User: The target is the S23 ribosomal protein from the Terrabacteria group.

Target sequence: MNNKFLLANEIKNFILSLDSILINYPKKDIIIKKRIINTSFELLELVYLANNKIDNKENIKYECLSKISMIDFYFEYSYKKNYISLKNLNTYIFNLTKINKMLHGWINNEL

Starting minibinder: DEAERFVEALRSLDDEQAEIILAVLYALRNSDMGVDEMEKVLQEVARRLEKGPDKQSPDQILEFLKEIANQ

Co-folded model of the target and the binder:
């Protein structure tokens, strides 16, 4: 199984797990929940775009890293507001770190 | 499978220890370490933080990480 397939599958699994933890958001901060979900889908979309052998892979790399950084912030914000537990924060930051490492591995193999 | 082991390791840790793990996660993200090596390091840190006579302090964890970063 090549790195592109593994990366896309890891992001899919990340997205599919979000419903179980994003259950305790008040209406005043529902936008943060929506931003987590939307940004995660955008990350997957960027990986699919790169799989179509577009020459712009370096720019796609920076966009993916930016999306991961924004998701990190949304989870940290959510923890600070007590919308998610510290255990949930650890689990999702671990999963994002795996995705980050797989992204770097993919890009380094292309250079 | 490795994510399940990591989540299980978190189960026994208190909030202070979980904060240490979070800091380690960010440090490992910024390293050149690959996924497999990162998971092994995190499992070892979690083991060193477990209760018992072998429990390590935050300073001892930091020293371990400095050795890993210098390799």
């Amino acid at each position: 199984m090549n790195n592109k397939f593994l990366l896309a599958n890891e992001i899919k699994n990340f997205i599919l797990s979000l419903d179980s933890i994003l259950i305790n958001y008040p209406k005043k901060d529902i936008i943060i929940k929506k931003r987590i979900i939307n940004t995660s889908f955008e990350l997957l979309e960027l990986v699919y775009l790169a799989n179509n052998k577009i020459d712009n892979k370096e720019n796609i790399k920076y966009e993916c890293l930016s999306k991961i950084s924004m998701i990190d912030f949304y989870f940290e914000y959510s923890y600070k507001k007590n919308y998610i537990s510290l255990k949930n924060l650890n689990t999702y930051i671990f999963n994002l770190t795996k995705i980050n490492k797989m992204l770097h591995g993919w890009i380094n193999n292309e250079l | 499978d490795e994510a399940e082991r990591f989540v299980e390791a978190l189960r026994s840790l208190d909030d202070e220890q979980a904060e240490i793990i979070l800091a380690v996660l960010y440090a490992l993200r910024n390293s050149d370490m690959g996924v497999d090596e990162m998971e092994k390091v995190l499992q070892e840190v979690a083991r060193r933080l477990e209760k018992g006579p072998d429990k390590q302090s935050p300073d001892q964890i930091l020293e371990f990480l400095k050795e890993i970063a210098n390799q």

All structures and outcomes here are a model's predictions, plausible but untested by experiment.

What happens with L to A at position 25 of the binder?

Reply: L25, in helix 2, rests against the target's I93 and F94. The variant ranks far lower than the starting design, which is the baseline. A25 only grazes I93 and T97, and binder Y26 loses its hydrogen bond to target E76. A methyl group is probably too short to fill this space.

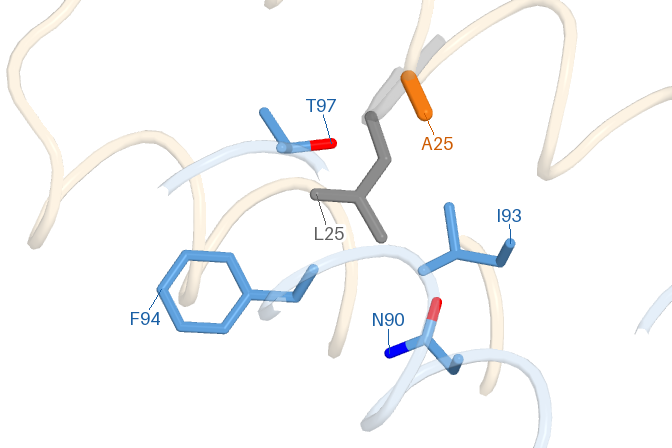
L to A at position 25 near N90, I93, F94 and T97, with the old side chain gray, the new one orange and target residues blue. Only one of the repeated predictions is pictured each time, with dashes for its possible hydrogen bonds; the text goes by what most predictions agree on, which may be fewer bonds.

User: And L to M at position 25?

Reply: In place of the same leucine, methionine is predicted to be tolerated, with no real gain, so the baseline stays. M25 keeps I93 and F94 and also reaches target N90. Its similar size likely preserves the fit.

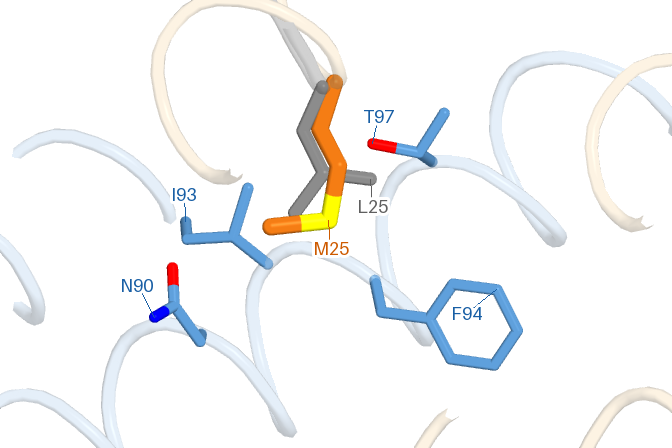
L to M at position 25, with target N90, I93, F94 and T97.

User: What about R to S at position 29?

Reply: R29, in helix 2, forms a salt bridge with target D72, hydrogen-bonds to T97, lies against T97 and N100, and bonds to K101 through its backbone. Computed binding goes down sharply. S29 merely touches T97, apparently lacking the reach and charge to hold that network.

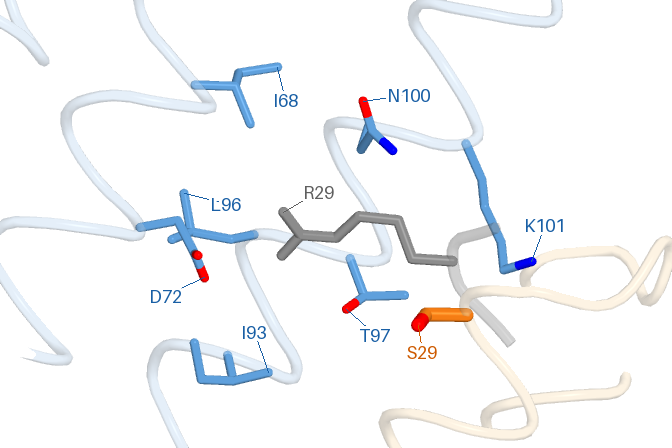
R to S at position 29, with target D72, T97, N100 and K101.

User: How does L to M at position 22 fare?

Reply: L22, in helix 2, nestles against target L89 and I93 while its backbone hydrogen-bonds to N90. The variant is a much poorer predicted binder. M22 keeps both hydrophobic partners and adds L86, but the N90 bond disappears. Leucine's branched shape may seat the helix better.

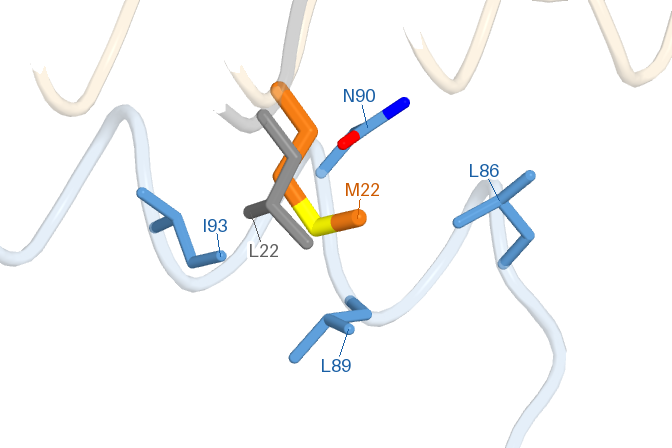
L to M at position 22, with target L86, L89, N90 and I93.

User: What does F to L at position 6 do?

Reply: F6, in helix 1, touches target F94. The variant ranks about level and is not kept. L6 still meets F94 while other contacts rearrange, suggesting that an aromatic ring is dispensable here.

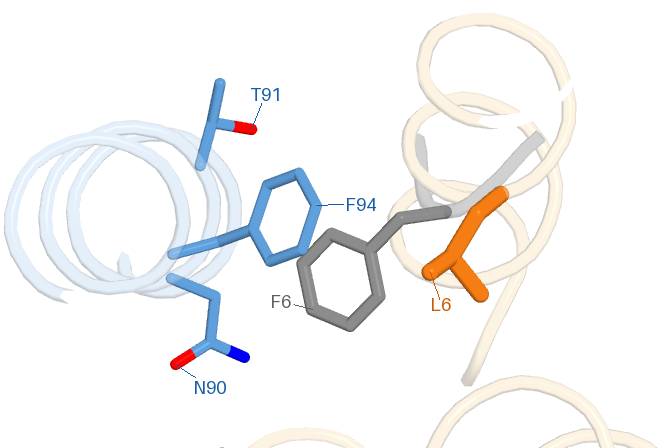
F to L at position 6, with target N90, T91 and F94.

User: And R to K at position 29?

Reply: This replaces the arginine linking target D72, T97, N100 and K101, and is predicted to impair binding severely. K29 retains the D72 salt bridge and touches T97, but loses the hydrogen bonds and the N100 contact. Charge alone seems insufficient without arginine's broad guanidinium group, which can bond in several directions.

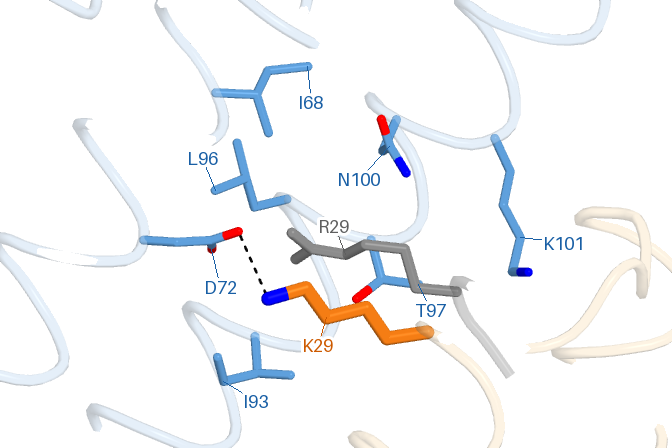
R to K at position 29, with target D72, T97, N100 and K101.

User: What about R to T at position 29?

Reply: With threonine in place of that same arginine, the variant ranks far lower. The model cannot place the binder reliably, so there are no contacts to interpret. Like serine, threonine is presumably too short to reach target D72.

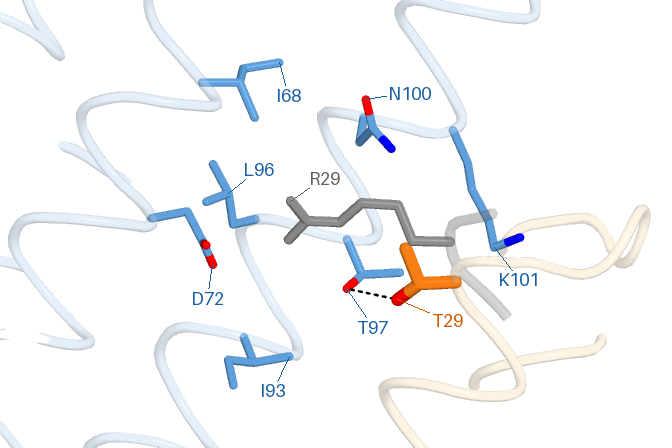
R to T at position 29, with target D72, T97, N100 and K101.

User: How about E to D at position 39?

Reply: E39, in helix 3, leans on target F94 and forms a salt bridge with K98. Computed binding goes down. D39 loses the bridge and only brushes F94, probably because it holds the same charge on a shorter arm.

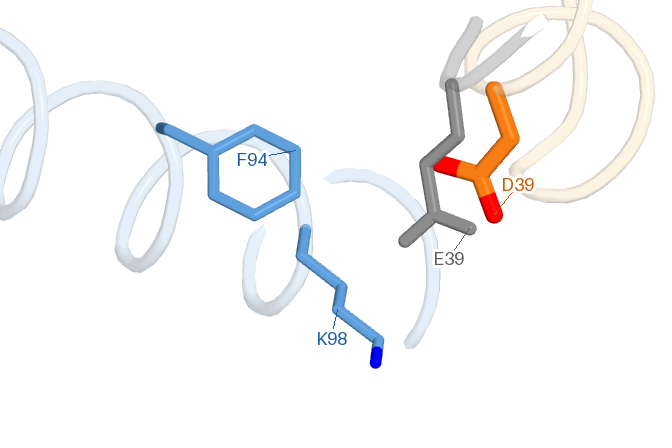
E to D at position 39, with target F94 and K98.

User: What follows from Y to E at position 26?

Reply: Y26, in helix 2, covers target I93 and hydrogen-bonds to E76. The replacement is predicted to be very damaging. E26 makes no lasting contact with the target. It lacks the ring for I93, and the acidic E76 and D72 may repel it.

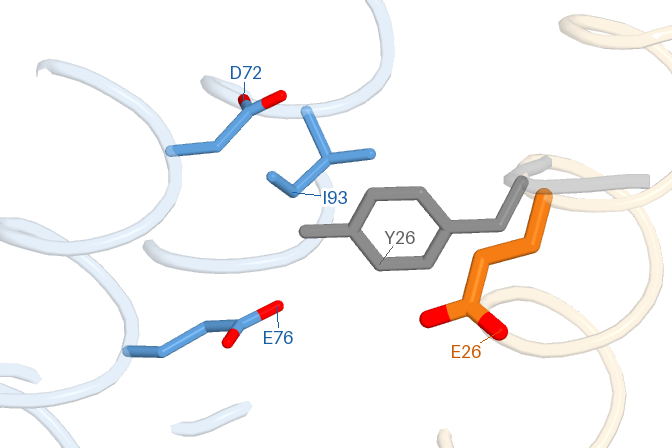
Y to E at position 26, with target D72, E76 and I93.

User: And L to Y at position 22?

Reply: The leucine contacts target L89, I93 and N90. This variant ranks lower. Y22 touches L86 and L89, giving up I93 and the backbone bond to N90. Shape again seems to matter, though the contacts don't explain why tyrosine costs less than methionine.

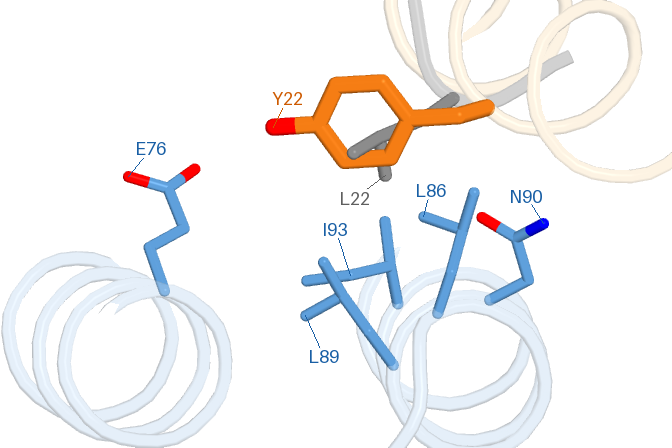
L to Y at position 22, with target L86, L89, N90 and I93.

User: What happens with L to R at position 25?

Reply: Arginine takes the leucine's place beside target I93 and F94. Computed binding drops steeply, and no dependable bound arrangement emerges. A long, charged side chain is probably hard to bury against these hydrophobic residues.

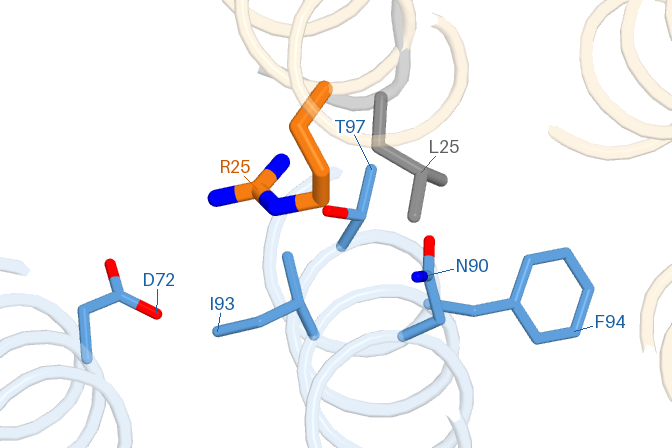
L to R at position 25, with the variant overlaid on the earlier pose, near target N90, I93, F94 and T97.

User: What about L to F at position 42?

Reply: L42, in helix 3, sits against target F94. The variant is a poorer predicted binder. F42 still meets F94, but binder E39 loses that contact and binder M38 loses target K101. The larger ring may displace its neighbors.

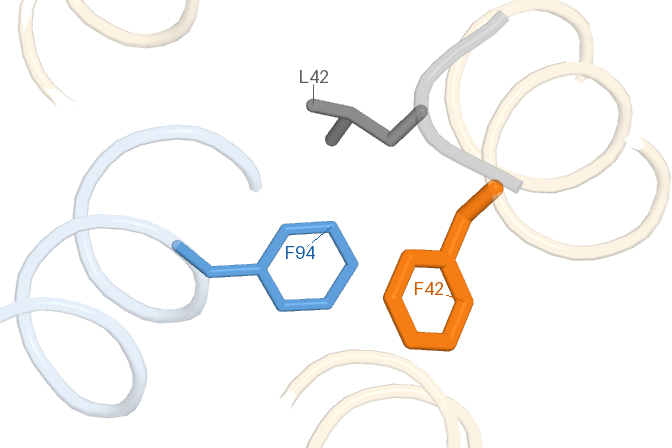
L to F at position 42, with target F94.

User: And S to P at position 31?

Reply: S31, in the loop after helix 2, hydrogen-bonds through its backbone to target K101. The replacement is predicted to impair binding greatly. P31 touches target H104 instead, and the backbone bonds to K101 from binder positions 29 and 31 vanish. Proline's rigidity likely reshapes the loop.

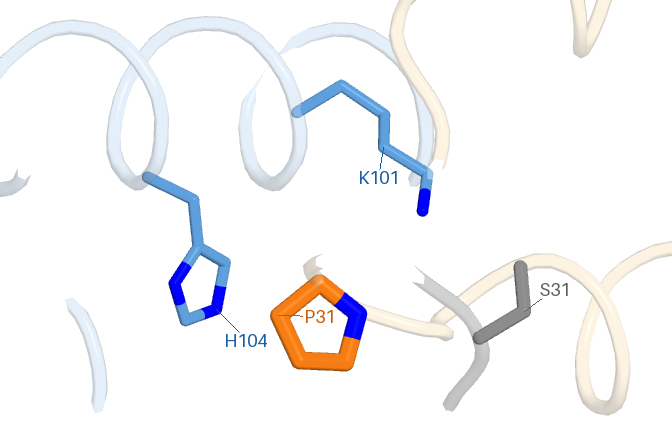
S to P at position 31, with the old binder overlaid on the new pose, near target K101 and H104.

User: How does L to R at position 42 do?

Reply: Here the leucine's partner is target F94. The variant ranks far lower. R42 reaches N90 as well as F94, but binder F6 and V7 lose their target contacts. Extra bulk again seems disruptive, and burying a charge probably adds to the cost.

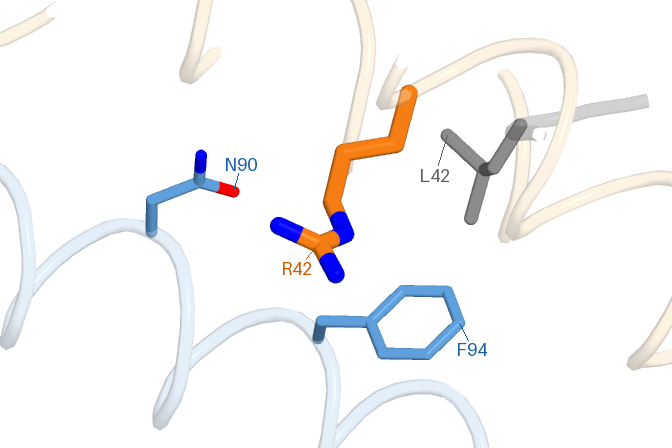
L to R at position 42, with target N90 and F94.

User: What about L to Q at position 25?

Reply: Glutamine replaces the leucine lying against target I93 and F94. Computed binding goes up, and this variant becomes the baseline. Q25 keeps both contacts and adds hydrogen bonds to the N90 side chain and the backbone of N90 and F94. It probably fills the space as leucine and methionine do, while its neutral amide finds polar partners.

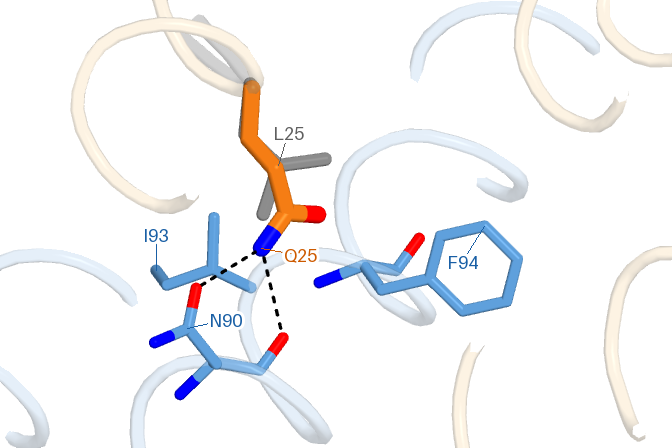
L to Q at position 25, with target N90, I93 and F94.

User: And L to E at position 13?

Reply: L13, in the loop before helix 2, only skims target K87. Against the Q25 baseline, the replacement is predicted to be highly damaging. E13 has no stable target partner, the binder shifts, and its A3, F6 and V7 leave target F94. The slight original contact can't explain this, but L13 may support the binder's own fold.

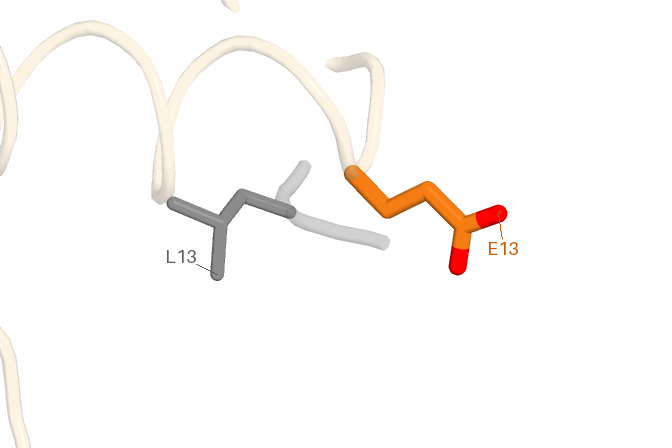
L to E at position 13, with the old binder overlaid on the new pose and no target residue close enough to draw.

User: What does A to L at position 18 do?

Reply: A18, in helix 2, touches target L86 and bonds to N90 through its backbone. The variant ranks higher and becomes the baseline, carrying both L18 and Q25. L18 keeps those contacts and extends to target K87. The larger side chain likely buries more of L86 and the hydrocarbon stem of K87.

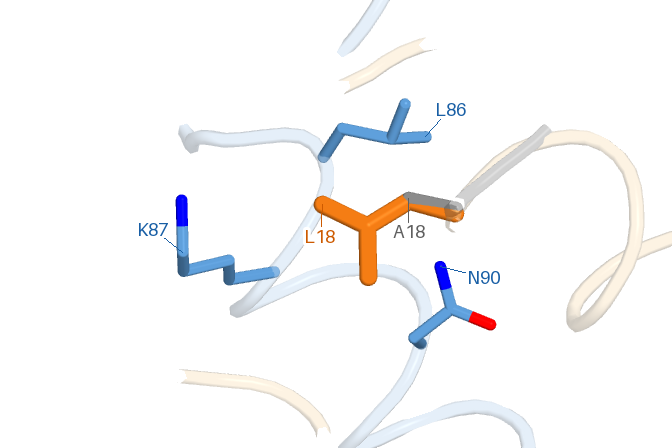
A to L at position 18, with target L86, K87 and N90.

User: And A to E at position 3?

Reply: A3, in helix 1, contacts target F94. Computed binding is essentially unchanged, so the baseline stays. E3 meets target T91 instead, and binder E2 takes up contact with F94, while binder E39 loses its salt bridge to target K98. The gains and losses may offset each other.

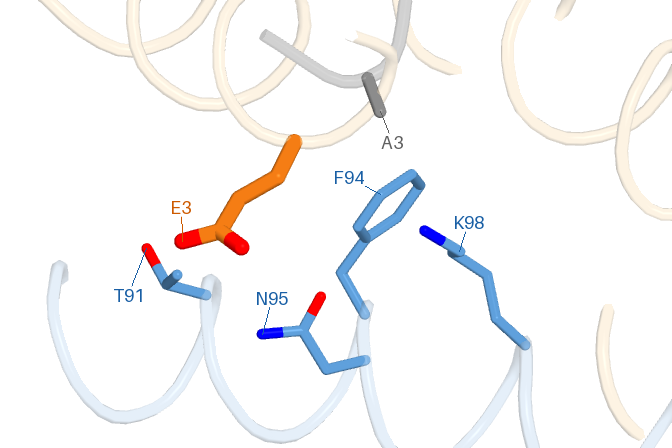
A to E at position 3, with target T91, F94, N95 and K98.

User: Which design is best overall, and what does this target want from a binder?

Reply: The best combines L to Q at position 25 with A to L at position 18. It ranks far higher than the start, and its predicted interface is confident.

Final sequence: DEAERFVEALRSLDDEQLEIILAVQYALRNSDMGVDEMEKVLQEVARRLEKGPDKQSPDQILEFLKEIANQ

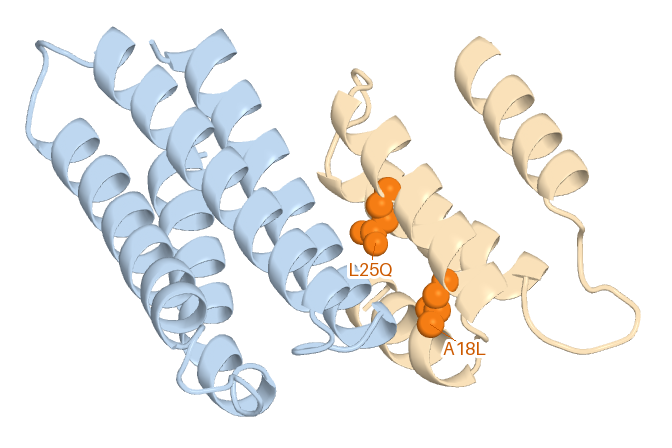
The final complex, with the target pale blue, the binder pale orange and the side chains that differ from the start as orange spheres.

The predictions favor a binder whose helix 2 carries the interface. They prefer leucine at position 18 against target L86 and K87, leucine at 22 against L89 and I93, and glutamine at 25, combining contact with I93 and F94 with hydrogen bonding around N90. Tyrosine suits position 26, spanning I93 and E76, and arginine suits 29, linking D72 and T97.

Beyond that helix, they favor a loop whose backbone can bond to target K101, glutamate at 39 to reach K98, and leucine at 42 beside F94. Positions 3 and 6 appear more forgiving.

They disfavor a tiny side chain at 25, arginine at 25 or 42, phenylalanine at 42, methionine or tyrosine at 22, glutamate at 13 or 26, and proline at 31. Even replacements that keep the charge, lysine at 29 and aspartate at 39, lower predicted binding, so length and shape appear to matter alongside charge.